# Mutating a nanobody against a bacterial anti-sigma factor antagonist

Target, a bacterial anti-sigma factor antagonist: MATVNVEQTQQGVVLKIDGRFDFNLHGEFRDAYEGALRENEPAKFIIDMAGTEYMDSSALGMLLILRDRLGCNSNRQVIVNCNKDILEILQVSNFDKLFTIQ

Starting nanobody, numbered sequentially along the chain: EVQLVESGGGVVQPGGSLRLSCVASRITSRLKFMAWYRQTPGNQRDWLATIAAEDGKIYADSVKGRFTVSRDNAKNTVYLQMNSLRPEDTALYYCRDLLHAYWGQGTLVTVSS

The two are predicted to dock like this:
Amino acid sequence: MATVNVEQTQQGVVLKIDGRFDFNLHGEFRDAYEGALRENEPAKFIIDMAGTEYMDSSALGMLLILRDRLGCNSNRQVIVNCNKDILEILQVSNFDKLFTIQ
Amino acid sequence: EVQLVESGGGVVQPGGSLRLSCVASRITSRLKFMAWYRQTPGNQRDWLATIAAEDGKIYADSVKGRFTVSRDNAKNTVYLQMNSLRPEDTALYYCRDLLHAYWGQGTLVTVSS
């Protein structure tokens, strides 16, 4: 079962996505970043995909909704720790032009 | 360079249905990631639904089960089918091209008896 875990850090808010990043995670993902915005208005969100096993087009859509919520500012969203398959999906979809991917 | 035009809004009784359309003109890319939002006076825009590149669909909890997003690429059109409408669904409804950050002008939906 997939989860979103929220961690506050000095660099920003980390959203750790474990398992399948697909349409079933949408509510939890949205609640996580909306909750963080209400509490702190963090300078940056770090989307940590170290535990992410799978990602589909619904997940890409969710990332775009967050980007829209943050004002389409690429400095406010960083995607980290992608496995090879997820990185390829992001690159084929040109998300490396919209997000910082480390 | 892209214009999004919403239509299909109107006045409807509680429990009724409406189908909103969002036609994209002068598209230089496919309608891969399209979303519907709504806004009431004095409030920020609320995300409602997104249809992704391979027809992946996600919905806000407030509309899940009542609203359905769909797409007709041949017509460059995205739809929002709204069923079981409630007075709290009264709002200005916008479509948005999430990939290119475009907005439409909005179409008004009023649900009242």
């Amino acid at each position: 079962m997939a989860t979103v875990n929220v961690e506050q850090t000095q660099q920003g808010v980390v959203l750790k996505i474990d398992g399948r990043f697909d349409f079933n995670l949408h509510g939890e993902f949205r609640d996580a970043y909306e909750g963080a915005l209400r509490e702190n208005e963090p300078a940056k969100f770090i989307i940590d995909m170290a535990g992410t096993e799978y990602m589909d087009s619904s997940a890409l859509g969710m990332l775009l909704i967050l980007r829209d919520r943050l004002g389409c500012n690429s400095n406010r969203q960083v995607i980290v720790n992608c496995n090879k398959d997820i990185l390829e999906i992001l690159q084929v979809s040109n998300f490396d032009k919209l997000f910082t991917i480390q | 360079e892209v214009q999004l035009v919403e239509s299909g809004g109107g006045v409807v009784q509680p429990g009724g249905s409406l189908r909103l359309s969002c036609v994209a003109s002068r598209i230089t890319s496919r309608l891969k990631f399209m979303a519907w939002y709504r806004q009431t006076p004095g409030n920020q825009r609320d995300w409602l639904a997104t249809i992704a590149a391979e027809d992946g669909k996600i919905y806000a909890d407030s509309v899940k089960g009542r609203f359905t997003v769909s797409r007709d690429n041949a017509k460059n059109t995205v739809y929002l089918q709204m069923n079981s409408l409630r007075p709290e669904d009264t709002a200005l409804y916008y479509c948005r091209d999430l990939l290119h950050a475009y907005w439409g002008q909005g179409t008004l939906v009023t649900v009242s008896s």

Every structure and binding outcome here was computed, not measured.

## Design 1: Glu54Thr and Gly56Gln

The starting nanobody was the first incumbent, or best design so far. In its CDR2, Glu54 grazed target Ser57, and Gly56 grazed target Ser57 and Ser58. On this prediction, Glu54Thr with Gly56Gln would make binding weaker. No reliable pose emerged, and the two mutations' effects could not be separated.

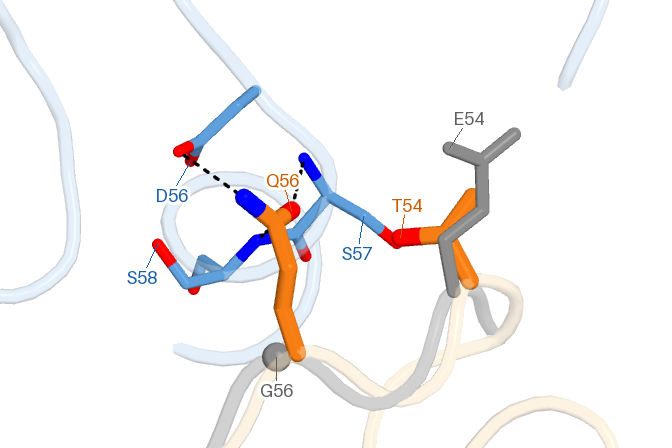
Glu54Thr and Gly56Gln by target Asp56, Ser57 and Ser58, with old side chains gray, new ones orange and target residues blue. In every panel, a dashed line is a polar contact in that particular model; the discussion ignores those that don't recur across predictions.

## Design 2: Ile58Arg

Binder Ile58, in CDR2, lay against target Phe23, His26 and Ile65. Should it become arginine, recognition of the target was expected to deteriorate sharply. The complex could not be modelled confidently, perhaps because a long, charged side chain suited this largely nonpolar patch poorly.

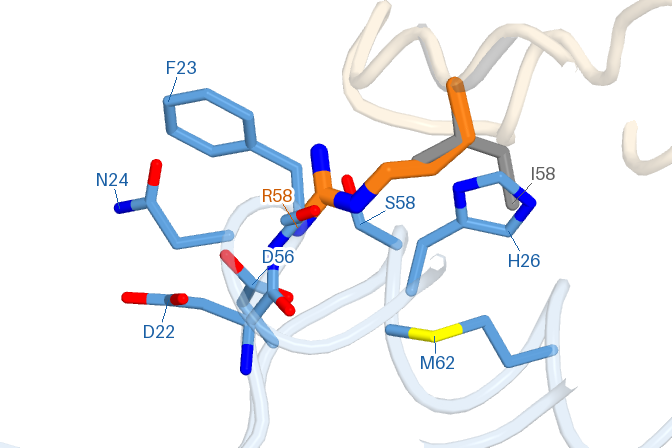
Ile58Arg laid onto the earlier design's pose, near target Phe23, His26 and Met62.

## Design 3: Ile58Arg and Tyr59Ser

The same mutation was paired with one at binder Tyr59, which had a backbone hydrogen bond with target His26. Relative to the incumbent, the pair seemed to strongly disfavor the modelled complex. The pose was again uncertain. Arg58 had done as much alone, so little could be learned about Ser59.

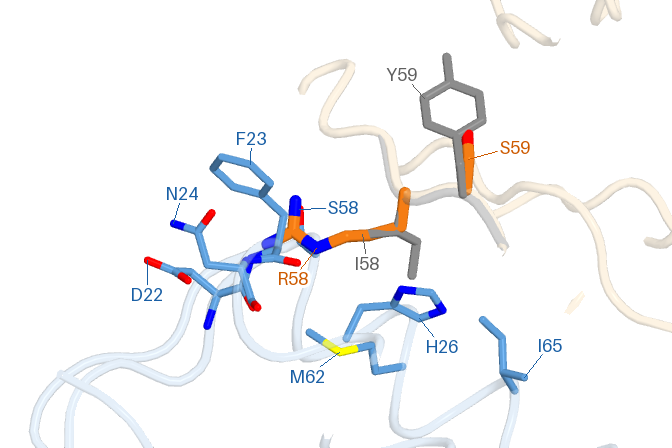
Ile58Arg and Tyr59Ser laid onto the earlier design's pose, near target Phe23, His26 and Ile65.

## Design 4: Leu99Val

Binder Leu99, in CDR3, rested on target Leu64. Shortening it to valine seemed to help predicted binding, and this design became the incumbent. Val99 only brushed target Leu64, Arg67 and Leu98, but two backbone hydrogen bonds appeared: binder Ala53 with target Ser57, and binder Leu98 with target Arg67. The smaller side chain may have let the loops settle more favorably.

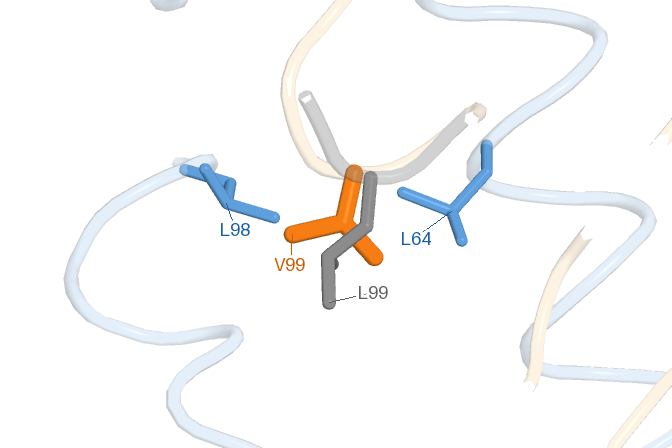
Leu99Val beside target Leu64 and Leu98.

## Design 5: Thr50Arg

In the incumbent's CDR2, Thr50 sat against target Ile65. Thr50Arg was worth a look because it greatly impaired predicted binding. No dependable pose was found; arginine probably brought too much bulk and charge against the target's helix.

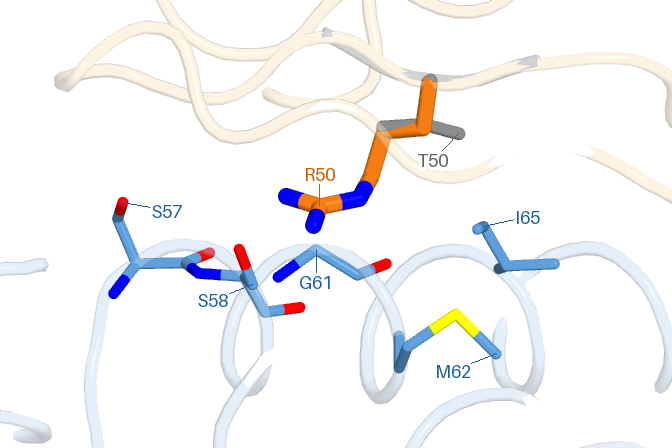
Thr50Arg laid onto the earlier design's pose, near target Gly61, Met62 and Ile65.

## Design 6: Leu98Trp

Binder Leu98, in CDR3, contacted target Leu64 and Asp68 and had a backbone hydrogen bond with target Arg67. On this prediction, tryptophan would make binding much weaker. The nanobody could not be placed reliably, suggesting that the broad, rigid indole did not fit leucine's space.

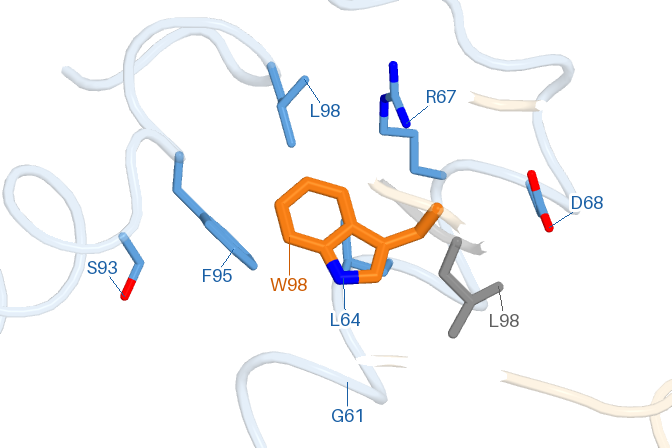
Leu98Trp laid onto the earlier design's pose, near target Leu64, Arg67 and Asp68.

## Design 7: Arg96Asn

Binder Arg96, in CDR3, pressed against target Asp68 and formed a salt bridge with it. With asparagine substituted, recognition was predicted to deteriorate severely. The pose was uncertain, plausibly because a short, neutral amide could not replace the charge pair.

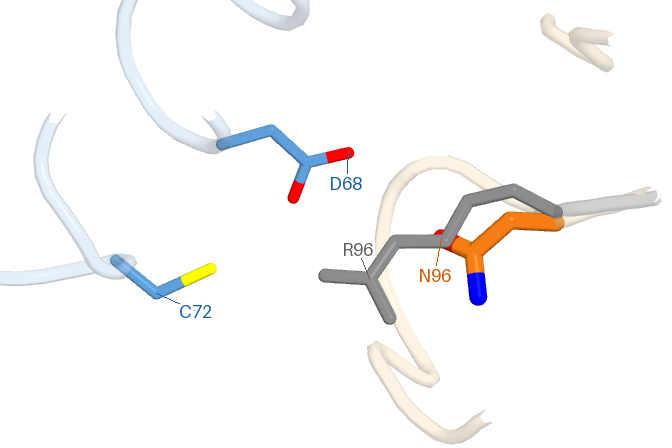
Arg96Asn laid onto the earlier design's pose, near target Asp68 and Cys72.

## Design 8: Arg96Ser

Here the arginine paired with target Asp68 became serine. Relative to the incumbent, this seemed to heavily disfavor the computed complex. Again there was no trustworthy pose. Two small polar replacements now pointed to a need for arginine's charge, its reach, or both.

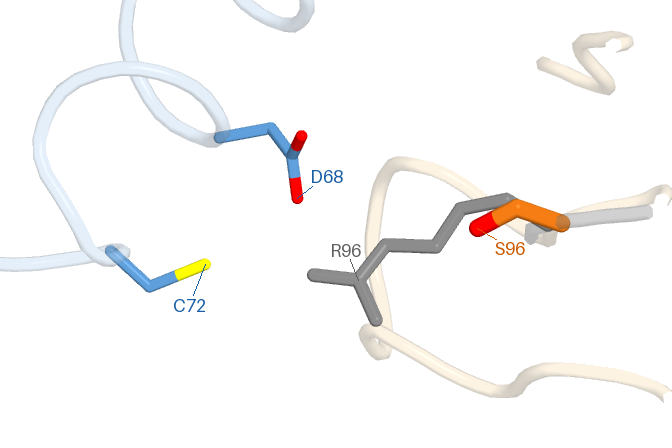
Arg96Ser near target Asp68 and Cys72.

## Design 9: Phe33Leu

Binder Phe33, in CDR1, covered target Ser57, Leu60, Gly61 and Leu64. Phe33Leu seemed to hurt predicted binding badly, and left the pose in doubt. Glycine leaves a shallow hollow on a helix, and leucine, though hydrophobic, may have covered it less well than a flat ring.

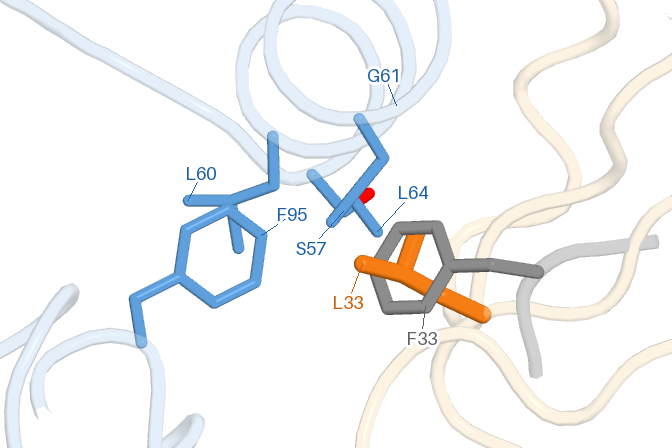
Phe33Leu by target Leu60, Gly61 and Leu64.

## Design 10: Leu98Ile

Binder Leu98, which met target Leu64, Arg67 and Asp68, became its isomer isoleucine. This mutation deserved a look because it markedly impaired predicted binding. No credible pose resulted. Isoleucine matches leucine in size but branches nearer the backbone, so the site probably depended on shape.

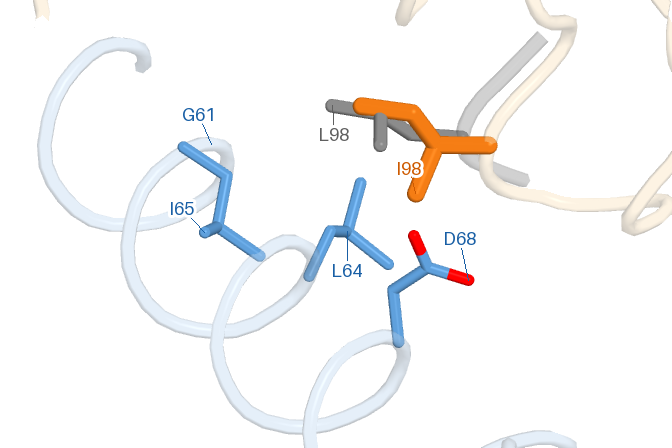
Leu98Ile by target Leu64, Ile65 and Asp68.

## Design 11: Phe33Trp

The binder's ring over target Ser57, Leu60, Gly61 and Leu64 was enlarged to tryptophan. On this prediction, binding would be about the same, and the incumbent stayed. Trp33 lay against target Leu60, Leu64 and Phe95 and hydrogen-bonded to the backbone of target Ser57. Either aromatic ring apparently served, with the new contacts bringing no net gain.

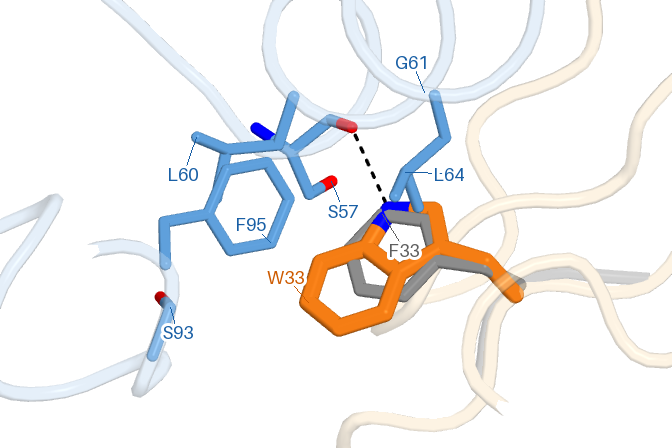
Phe33Trp by target Ser57, Leu60, Leu64 and Phe95.

## Design 12: Leu98Arg and Ala101Gln

In CDR3, binder Leu98 engaged target Leu64, Arg67 and Asp68, while binder Ala101 skimmed target Cys72. Should both mutations be made, recognition was expected to deteriorate greatly. No firm pose emerged. Position 98 was the likelier cause, given its earlier intolerance, but neither mutation was tested alone.

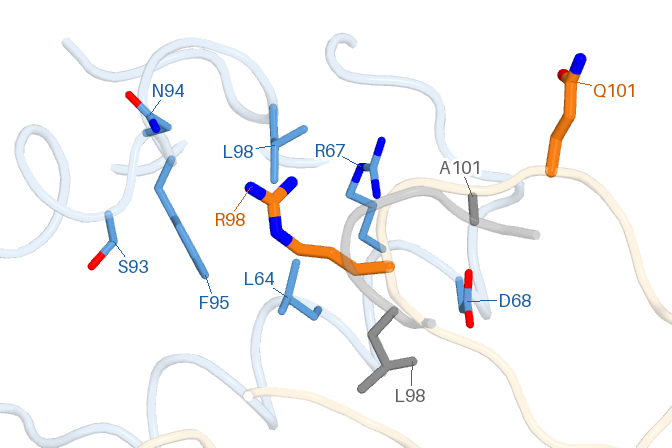
Leu98Arg and Ala101Gln laid onto the earlier design's pose, near target Leu64, Arg67 and Asp68.

## Design 13: Phe33Glu and Tyr59Gln

Binder Phe33 covered the target patch around Gly61, while binder Tyr59 by now only grazed target His26. Relative to the incumbent, these mutations seemed to strongly disfavor the predicted complex, whose pose was unreliable. A carboxylate against target Leu60 and Leu64 was probably costly, though Gln59 may also have contributed.

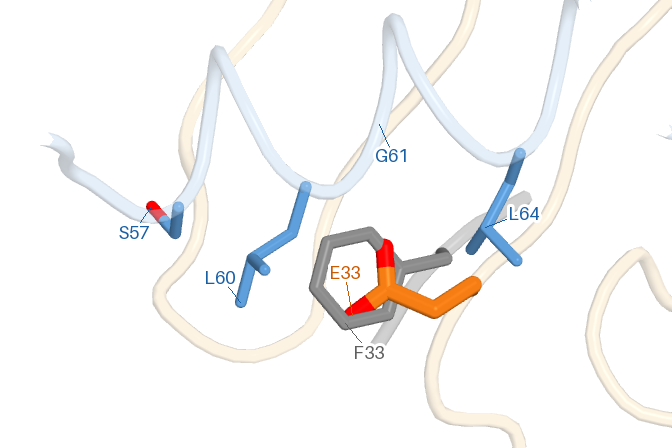
Phe33Glu by target Leu60, Gly61 and Leu64.

## Design 14: Ile58Leu

In the incumbent, binder Ile58 leaned on target Phe23 and His26. Ile58Leu seemed to help predicted binding and joined Val99 in the new incumbent. Leu58 kept close contact only with target His26, so the contacts did not explain the gain. Its different branching may have fitted the surface more comfortably.

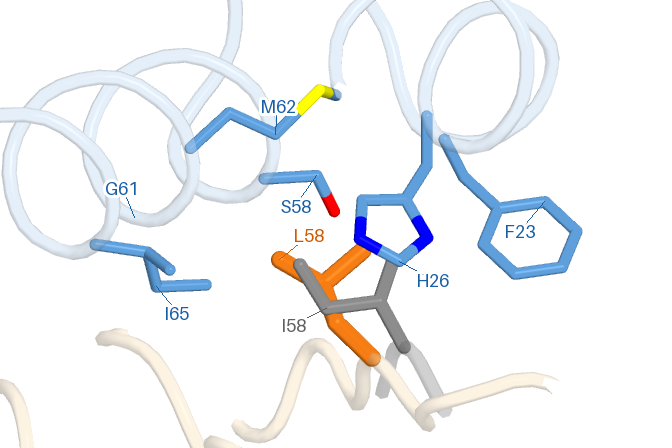
Ile58Leu by target Phe23, His26 and Met62.

## Design 15: Tyr59Glu

Binder Tyr59, in CDR2, made only glancing contact with target His26. Tyr59Glu merited a look because it severely impaired predicted binding. Glu59 kept the same faint contact, leaving the loss unexplained. The tyrosine may have supported the nanobody's own structure.

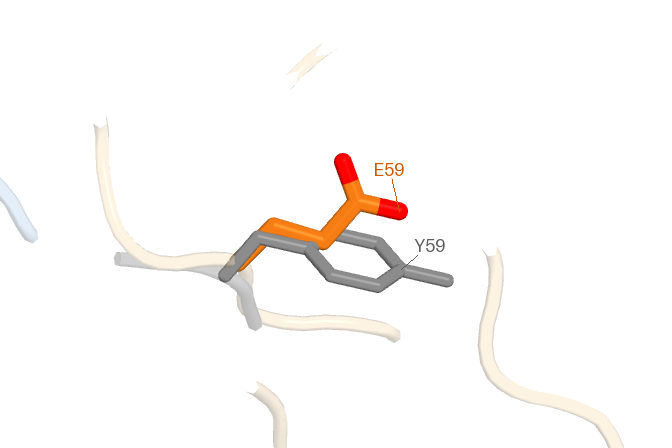
Tyr59Glu, with no target residue close enough to be drawn.

## Design 16: Leu58Tyr and Val99Ser

Binder Leu58 rested on target His26, and binder Val99 brushed target Leu64, Arg67 and Leu98. On this prediction, the two mutations would make binding far weaker. No convincing pose was found. Tyrosine may have been too bulky or serine too polar; the design could not show which.

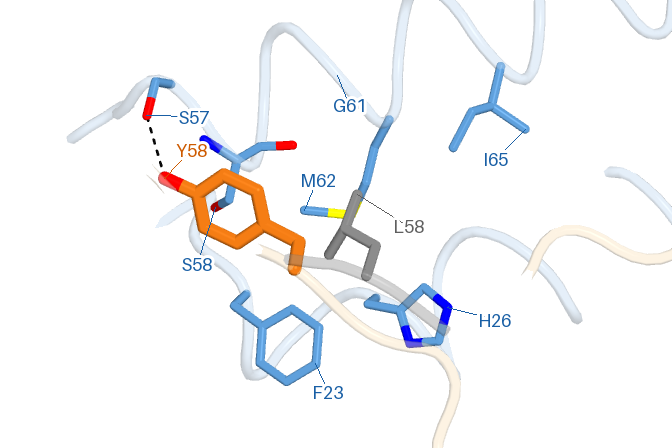
Leu58Tyr by target Phe23, His26 and Met62.

## Design 17: Gly56Arg and Lys57Asp

In CDR2, binder Gly56 lightly touched target Ser58, and binder Lys57 lightly touched target Phe23. With both mutations made, recognition was predicted to improve, and both were carried into the new incumbent.

Arg56 lay against target Phe23 and had a backbone hydrogen bond with target Ser58, while Asp57 remained peripheral. Binder Ala52 shifted its packing from target Ser57 to Ser58, and both it and binder Glu54 gained backbone hydrogen bonds with target Ser57. A better-seated loop was the likely reason, though neither mutation could be credited alone.

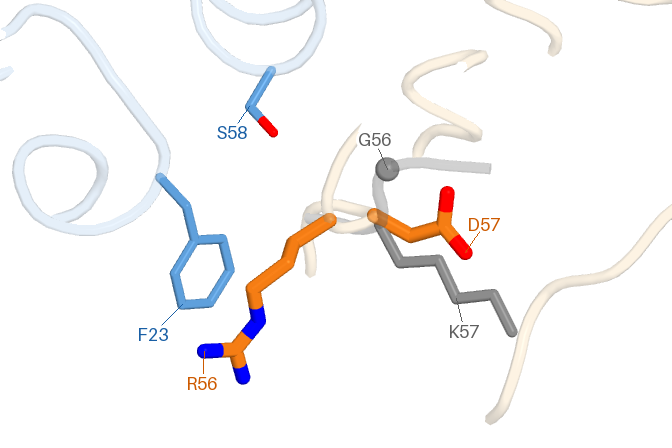
Gly56Arg and Lys57Asp by target Phe23 and Ser58.

## Design 18: Asp55Gly

Binder Asp55, in CDR2, pressed on target Asp56 and Ser57 and hydrogen-bonded with that serine, but sat close to the like charge of Asp56. Relative to the incumbent, Asp55Gly seemed to leave predicted complex formation essentially unaffected, and it was not kept.

Gly55 only skimmed target Ser57 and Ser58. Target Ser57 also lost its contact with binder Phe33 and its hydrogen bonds with binder Ala52 and Glu54. Relief from repulsion may have offset these losses.

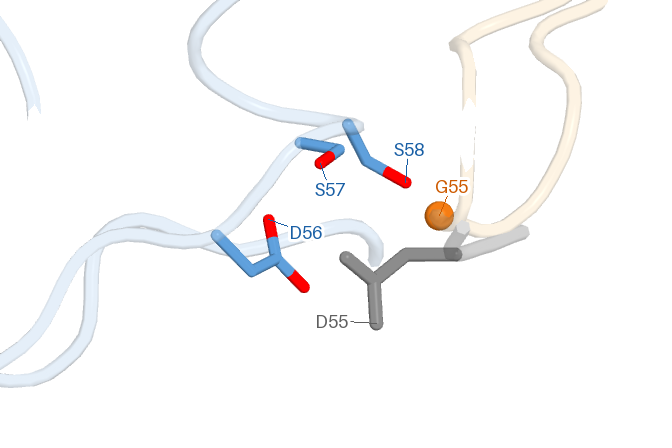
Asp55Gly by target Asp56, Ser57 and Ser58.

## What the predictions favored

Design 17 was the best overall, carrying Gly56Arg, Lys57Asp, Ile58Leu and Leu99Val. Its predicted binding was far better than the starting nanobody's, and its interface was modelled with confidence.

Final nanobody: EVQLVESGGGVVQPGGSLRLSCVASRITSRLKFMAWYRQTPGNQRDWLATIAAEDRDLYADSVKGRFTVSRDNAKNTVYLQMNSLRPEDTALYYCRDLVHAYWGQGTLVTVSS

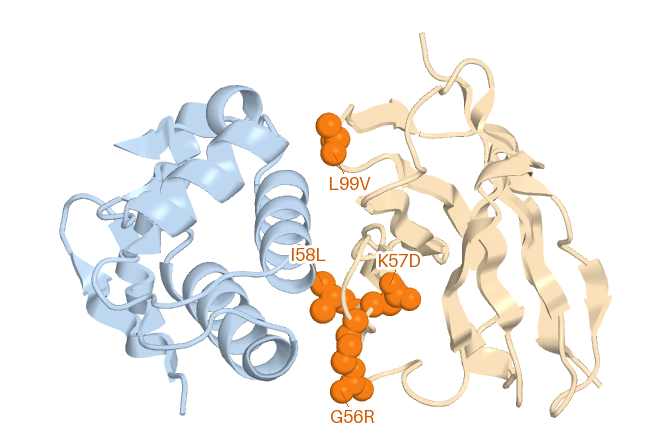
The final complex, with the target pale blue, the binder pale orange and side chains that differ from the start as orange spheres.

The predictions favored a binder that covered the target's helical face from Ser57 to Asp68. That called for an aromatic ring at binder position 33 over target Leu60 and Leu64, leucine at 98 against target Leu64, and arginine at 96 paired with target Asp68. Valine was preferred to leucine at 99. Two framework residues, never varied, also made contact: Tyr37 hydrogen-bonded to target Asp68, and Trp47 lay against target His26, Arg30 and Ile65.

In CDR2, the predictions favored leucine at 58, which in the final model touched target Phe23, His26, Ser58, Gly61 and Met62. They also favored Arg56 and Asp57 together, with the loop hydrogen-bonded to target Ser57 and Ser58. Position 55 accepted aspartate or glycine.

The changes to avoid, on these predictions, were arginine at binder positions 50 or 58, a nonaromatic residue at 33, a short neutral residue at 96, glutamate at 59, and any reshaping of Leu98, even to isoleucine.